Side-chain swaps in a minibinder against the srpABC operon corepressor

The target is the solvent efflux pump srpABC operon corepressor from Enterobacterales, possibly a single domain of it: MRPGETVSLARANGLQLAVVHYIVAERELRVVPRLGMNLPLYSTSGGRALLALDTDDAARTLLGEAYPAITDLTVRDFPALMTRLAEIRRTGLAYDRGETLEGISTMAVAIDTILGRFSISLLIPGPRLQKNEAHYRSEILKCKEALIDEIGKAALRDE

The starting design is an 89-residue minibinder: MIKVKNFGDFVKDFKSYLEAQIMLAIINFYVKVILKSDKVEIVGVKLIGTTEKEDYTEREYEVTYVDENGEEKIIIIYSIISKKDEEEQ

Modelled complex:
Amino acid sequence: MRPGETVSLARANGLQLAVVHYIVAERELRVVPRLGMNLPLYSTSGGRALLALDTDDAARTLLGEAYPAITDLTVRDFPALMTRLAEIRRTGLAYDRGETLEGISTMAVAIDTILGRFSISLLIPGPRLQKNEAHYRSEILKCKEALIDEIGKAALRDE
Amino acid sequence: MIKVKNFGDFVKDFKSYLEAQIMLAIINFYVKVILKSDKVEIVGVKLIGTTEKEDYTEREYEVTYVDENGEEKIIIIYSIISKKDEEEQ
Repeated sequence: MRPGETVSLARANGLQLAVVHYIVAERELRVVPRLGMNLPLYSTSGGRALLALDTDDAARTLLGEAYPAITDLTVRDFPALMTRLAEIRRTGLAYDRGETLEGISTMAVAIDTILGRFSISLLIPGPRLQKNEAHYRSEILKCKEALIDEIGKAALRDE
Repeated sequence: MIKVKNFGDFVKDFKSYLEAQIMLAIINFYVKVILKSDKVEIVGVKLIGTTEKEDYTEREYEVTYVDENGEEKIIIIYSIISKKDEEEQ
């Protein structure tokens, strides 16, 4: 069995991303989800993936005006976030490169089902993402495709 | 739909049957694409541990799958249940 990366399934709870399930990579250097910690929608890849399912107006109304810095890299206002949301809508893929935890990068996709919205994230040490980004991008997009095939189109909301 | 041994016990930790199916699909994908097993059949899910924390319960599940060679393999998944959702306090 070859080691992989940590994967989490999450949903929004208010303005926070709430992890509901995860699989931890069997590697010496790995990310373990930090449960009970502040995981804002605006800074996390999972949160951004979920926000990108909405219009910019809806996302701005939800988030309001305050975007506290969590790290030196955290987005600080909605225009900056809006740029990232536009990219996510084009590519289907969200990033958080050290904006929530220094040295930790995450990549995420979202699905919008009849039972609610979920994000699926890869949690990766920053240097490992930097060296392997194309591989991880391919893997997480394949994950989304496989999930859609497995649960069937009837379980998804129209978009 | 994925059928698994002990799936009924696993489903109790989800708000719906569909949510449970989503997680099983993620596990299946994880094994096929991330662990690069060419074929996988999930044959069992077993609760093997429970850890109580102040704000949540963490449950540990052993997931058994059969690979392309017919060999049984194991991965571990964790499920988080918020105590605020379960309690009135």

The binder meets the site in two ways. Its second helix lies across a largely nonpolar surface that includes target Val7, Leu9, Ile23, Phe118 and Leu147. Its third strand runs alongside a target strand, with binder Tyr78 and Ile80 forming backbone hydrogen bonds to target Tyr22 and Val20. All structures and effects on binding described here come from computational prediction, and none has been measured. Each mutant is made from the running best and compared with it.

1. Y30M/V33L scores far above the starting design. Both swaps lie in the binder's second helix. Tyr30 touched target Val7 and Ile23; Met30 keeps these and adds Ser8, Leu9 and His21. Val33 reached only target Glu139, whereas Leu33 also meets Val7, Leu122, Ile140 and Cys143. The pose shifts, bringing binder Leu18 and Ile22 against target Ile114. A flexible methionine and a longer leucine probably fill this nonpolar surface more completely, though their shares cannot be separated. This mutant becomes the running best.

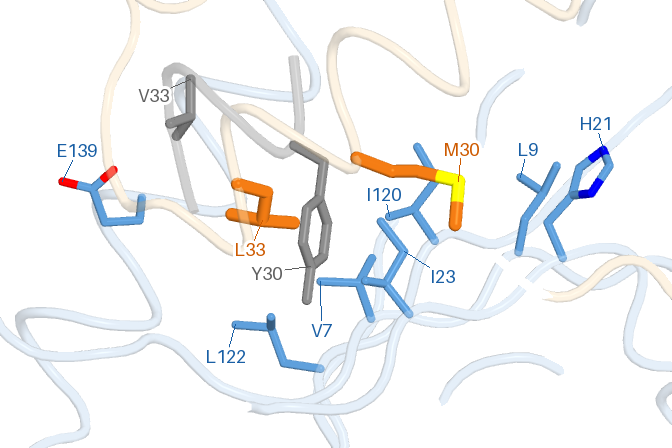
Y30M/V33L near target Val7, Leu9, Ile23 and Leu122, with the earlier binder overlaid on the new pose, old side chains in gray, new ones in orange and target residues in blue. Throughout, dashed lines are the polar contacts of just the one model drawn; only those that persist from model to model count as bonds in the text.

2. A25L/I34Y is predicted to improve binding. On the binder helix, Leu25 only grazes target Leu147, Glu150 and Ile151, little more than alanine did. Tyr34 keeps isoleucine's contacts with target Glu5, Val7 and Ile23 and extends to Val24 and Ala25. A backbone hydrogen bond to target Gly4 gives way to one between the tyrosine and the Val24 backbone. The ring's wider reach may explain the gain, but neither swap is tested alone. Both are carried into the running best.

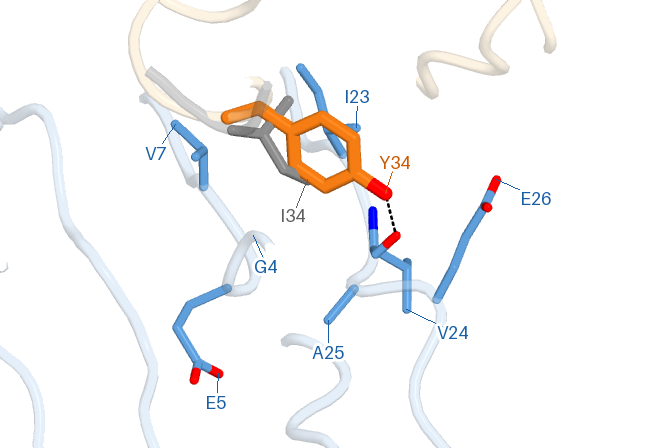
I34Y beside target Glu5, Val7, Ile23, Val24 and Ala25.

3. K36G/I77L leaves predicted affinity about the same. Lys36, in a binder loop, lay against target Arg2 and His135 and hydrogen-bonded to the Pro3 backbone; glycine merely brushes Glu139. On the binder's third strand, Leu77 retains target Ile23 and adds His21. Either the lysine contributes little or the leucine offsets its loss. The running best stands.

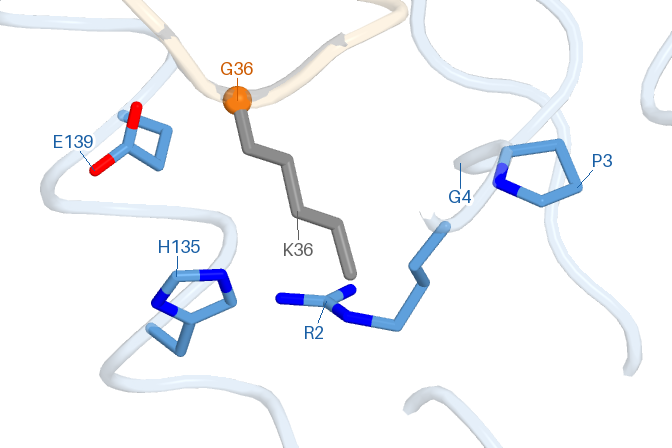
K36G with target Arg2, Pro3, His135 and Glu139.

4. I76P/S82E scores level with the running best and is not kept. Binder Ile76 hardly met target Tyr22 and Ile23, and proline just skims Ile23. Further along the strand, Glu82 forms a hydrogen bond to target Asn13 where serine had no lasting contact. Such a peripheral bond may earn little because water competes for both partners.

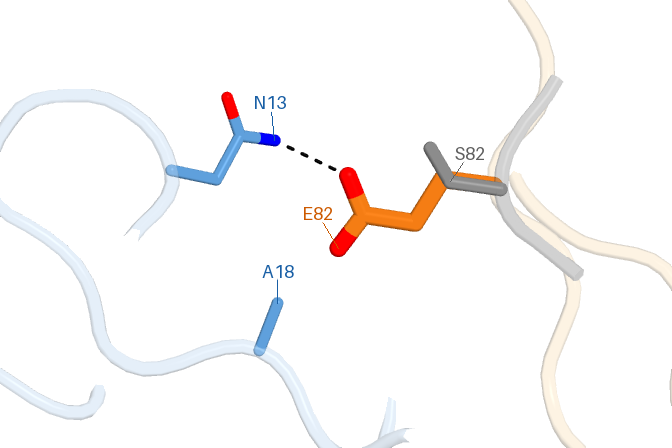
S82E with target Asn13 and Ala18.

5. M23Q/Y34S makes no appreciable difference to predicted binding. Binder Met23 rested on target Leu9, His21, Leu115 and Phe118, and glutamine replaces this packing with a hydrogen bond to His21. Binder Ser34 keeps only target Ile23 from the tyrosine's broad footprint. The contacts do not explain why so much lost packing is tolerated, and the result cautions against treating Tyr34 as essential. Neither swap is adopted.

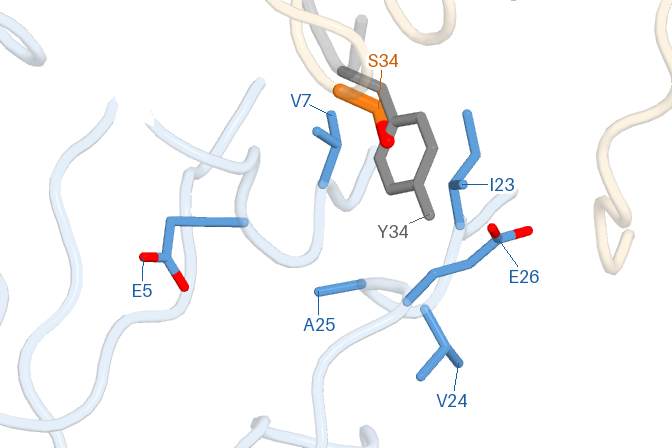
Y34S near target Val7, Ile23, Val24 and Ala25.

6. Predicted affinity is far lower for L33N/Y78I, which is discarded. Binder Asn33 touches target Leu122 and Tyr136, abandoning the leucine's contacts with Val7, Glu139, Ile140 and Cys143. The binder takes a different pose, in which residue 78 pairs with the backbone of target Val24 instead of Tyr22. A polar amide probably suits the leucine's nonpolar niche poorly, although the strand swap may share the blame.

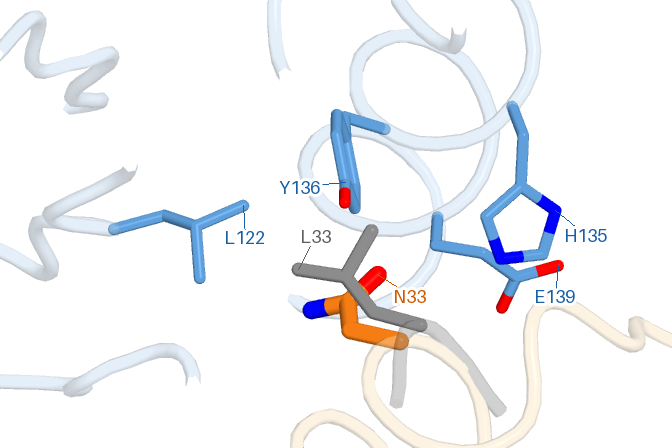
L33N near target Leu122, Tyr136 and Glu139, with the earlier binder overlaid on the new pose.

7. I26D/Y34F scores far below the running best and is dropped. No reliable pose emerges, so the new contacts are unknown. Binder Ile26 sat among target Leu9, Ile111, Phe118, Leu147 and Ile151, where an aspartate would have to shed water without an obvious partner for its charge. That seems the likelier cause, though binder Phe34 also lacks the hydroxyl that let tyrosine bond to the target Val24 backbone.

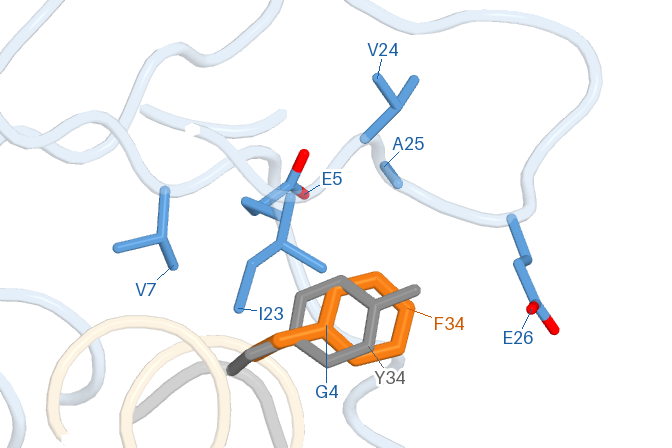
Y34F near target Val7, Ile23 and Val24, with the mutant overlaid on the earlier design's pose.

8. With I22V/Y78F, predicted affinity is essentially unchanged. On the binder helix, the shorter Val22 still meets target Ile114 and Leu115 but no longer reaches Ile151. Binder Phe78 preserves both the packing and the backbone bond with target Tyr22, suggesting that the hydroxyl at 78 is dispensable. The running best is retained.

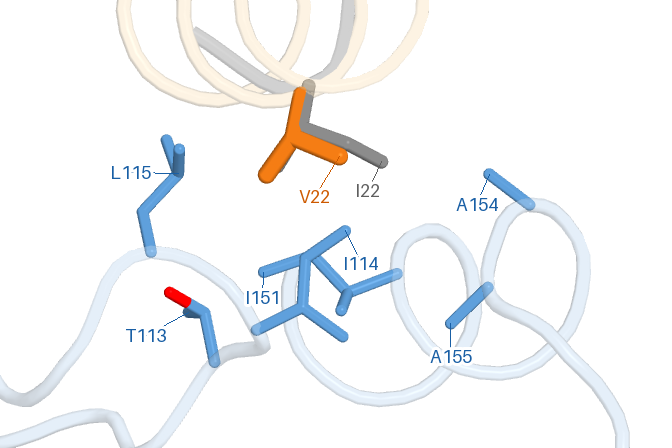
I22V beside target Ile114, Leu115 and Ile151.

9. I27Q/Y78I is predicted to impair binding. Binder Gln27 hydrogen-bonds to target His21, against which isoleucine had packed. Binder Ile78 keeps the pairing with target Tyr22 and adds contact with Val24. Elsewhere, binder Met30 loses target Ile23, and Tyr34 loses its hold on target Val24. The cost could come from the new polarity at 27 or the missing ring at 78, and both swaps are set aside.

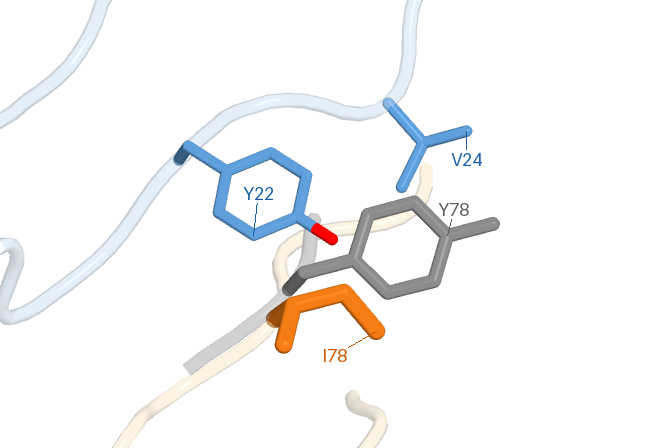
Y78I with target Tyr22 and Val24.

10. F29E/M30K has much lower predicted affinity and is not carried forward. Binder Phe29 covered target Ala146, Leu147 and Glu150; in the mutant's different pose, Glu29 lies by Cys143 and close to the like charge of Glu139. Binder Lys30 gives up target Ser8, Leu9 and His21, reaching instead toward Val24, Ala25 and the Glu5 backbone. Charges on this face of the helix probably make its original seating unfavorable.

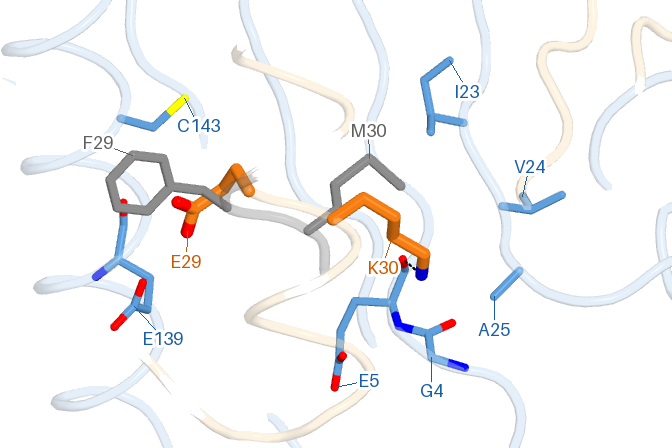
F29E/M30K near target Glu5, Ile23, Glu139 and Cys143, with the earlier binder overlaid on the new pose.

11. I75M/D85R scores about the same as the running best, which stays in place. On the binder strand, Met75 leans on target Ile23 as isoleucine did, although binder Met30 loses that contact. Loop residue 85 has no persistent target partner as either aspartate or arginine, which may be why reversing its charge goes unnoticed.

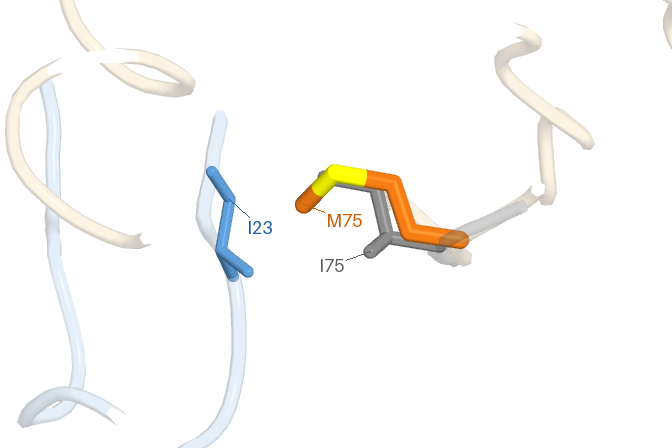
I75M beside target Ile23.

12. L25I/I75T neither raises nor lowers predicted affinity appreciably. Binder Ile25 settles against target Glu150 and Ile151, which leucine only grazed, while binder Ile26 loses target Leu147. Binder Thr75 makes only faint contact with target Ile23. These small gains and losses may cancel, and the mutant is not kept.

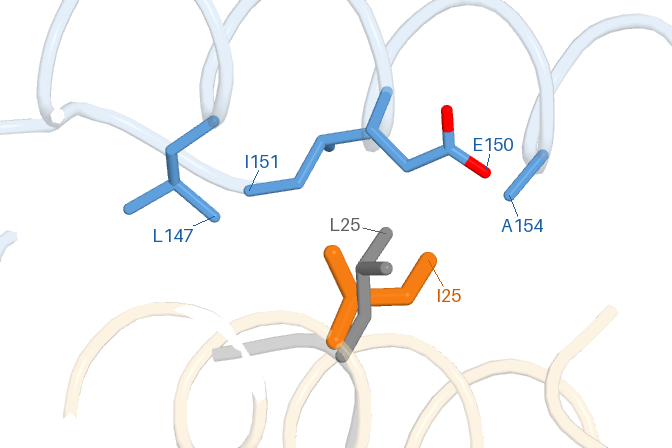
L25I with target Leu147, Glu150 and Ile151.

13. M30E/Y34F is predicted to impair binding severely and is rejected. The pose changes, and binder Glu30 leaves target Ser8, Leu9 and His21 for Val24 and Ala25, bonding to the Ala25 backbone. Binder Phe34 retains only target Ala25. Lysine at 30 moved in much the same way, suggesting that the methionine's site resists either charge, though each was accompanied by a second swap.

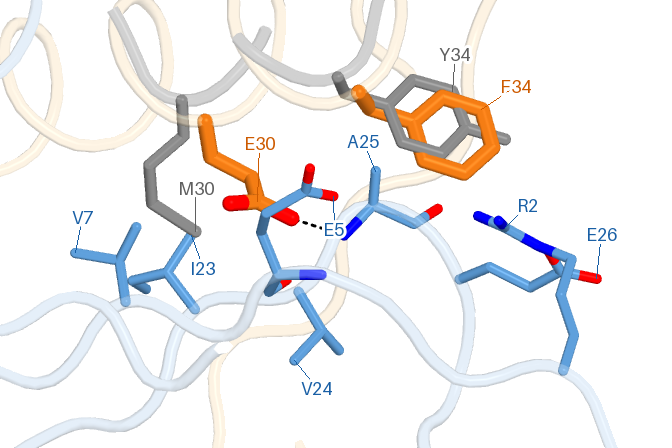
M30E/Y34F near target Val7, Ile23, Val24 and Ala25, with the earlier binder overlaid on the new pose.

14. I75W/Y78L falls far below the running best in predicted affinity. The binder adopts another pose: Trp75 lies on target Ala25 rather than Ile23, and Leu78 pairs with target Val24 rather than Tyr22. The strand has thus slipped by two residues. Tryptophan's bulk may be responsible, or the loss of the ring at 78, since both Y78I mutants also fared poorly. Neither swap is retained.

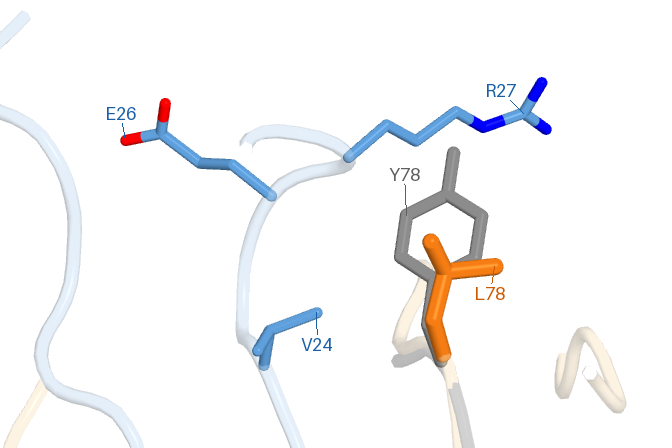
Y78L near target Val24, Glu26 and Arg27, with the earlier binder overlaid on the new pose.

15. L33R/D85A brings a large drop in predicted affinity and is discarded. In a different pose, binder Arg33 forms a salt bridge with target Glu139 but loses the leucine's packing on Val7, Leu122, Ile140 and Cys143. Binder Ala85, previously an aspartate with no steady partner, just brushes target Val19. Because 85 tolerated arginine, the swap at 33 is the likelier cause: an ion pair apparently cannot replace this nonpolar packing.

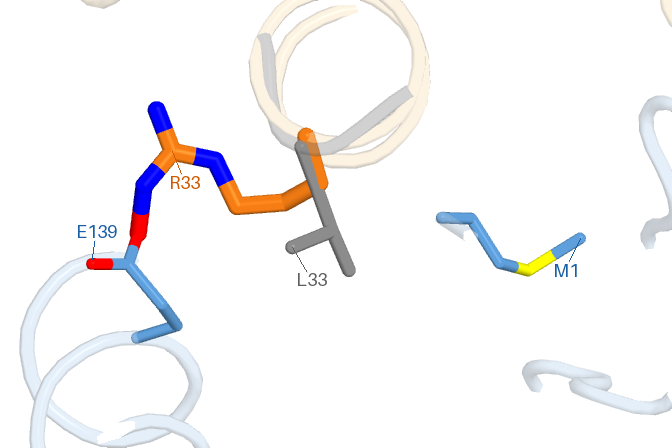
L33R with target Met1 and Glu139, the earlier binder overlaid on the new pose.

16. E19Q/Y34K scores well below the running best, by a large margin, and is not adopted. On the binder helix, Gln19 loses the glutamate's contact with target Leu115. Binder Lys34 leaves target Glu5, Val7, Ile23 and Val24, keeps Ala25 and forms a salt bridge with Glu26 in a changed pose. Since serine was tolerated at 34, the added charge is a more plausible culprit than the missing ring, though the swap at 19 may contribute.

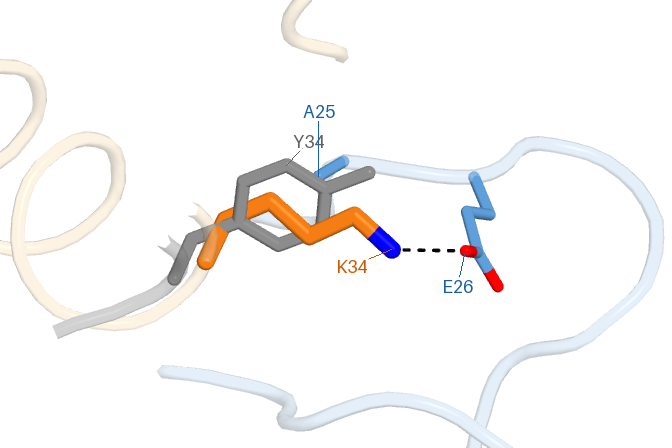
Y34K with target Ala25 and Glu26, the earlier binder overlaid on the new pose.

17. For Y34T/S79I, predicted affinity is lower. Binder Thr34 keeps target Val7 and Ile23 and bonds to the Glu5 backbone, but no longer reaches Val24 or Ala25. On the binder strand, Ile79 packs against target His21 where serine made a hydrogen bond, and binder Met23 loses target Leu9. Given the tolerance for serine at 34, the lost bond or extra bulk at 79 may matter more. The running best is unchanged.

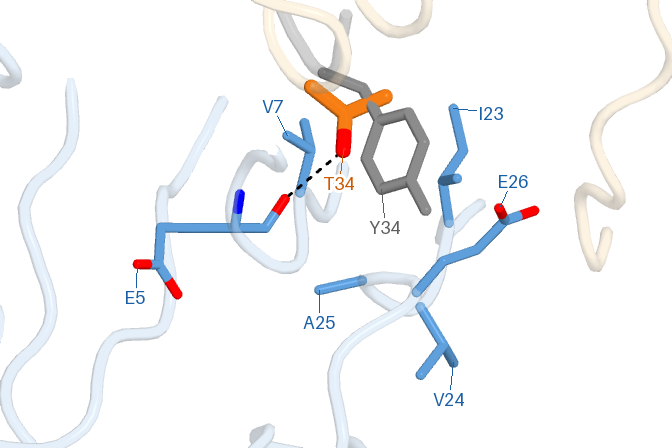
Y34T near target Glu5, Val7, Ile23 and Val24.

The best design overall is mutant 2, which carries A25L/Y30M/V33L/I34Y and scores far above the start, with a confidently predicted interface: MIKVKNFGDFVKDFKSYLEAQIMLLIINFMVKLYLKSDKVEIVGVKLIGTTEKEDYTEREYEVTYVDENGEEKIIIIYSIISKKDEEEQ

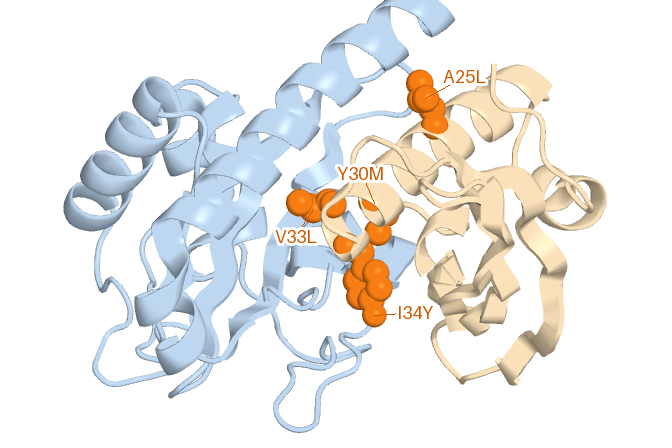
The whole final complex, with the target in pale blue, the binder in pale orange and the side chains that differ from the start as orange spheres.

Against this target, the predictions favor a helix with a continuous nonpolar face, although paired swaps make each assignment an inference. Binder Ile26 fills the patch around target Leu9, Phe118 and Leu147, and Phe29 covers target Ala146 and Leu147. Position 30 suits a flexible methionine spanning target Val7, Leu9 and Ile23, and position 33 suits a leucine reaching target Leu122, Ile140 and Cys143. Tyrosine at 34 makes broad contacts, but serine can be accommodated.

The predictions also favor keeping the binder strand paired with target Val20 and Tyr22, with an aromatic ring at binder 78 and probably serine at 79 to bond with target His21. Binder positions 25, 36, 76, 82 and 85 appear more forgiving, as does 75 with modest side chains. The changes to avoid are charges at binder 26, 29, 30, 33 or 34, even when a salt bridge results, polar amides at 33 and possibly 27, and strand swaps that disturb the backbone register.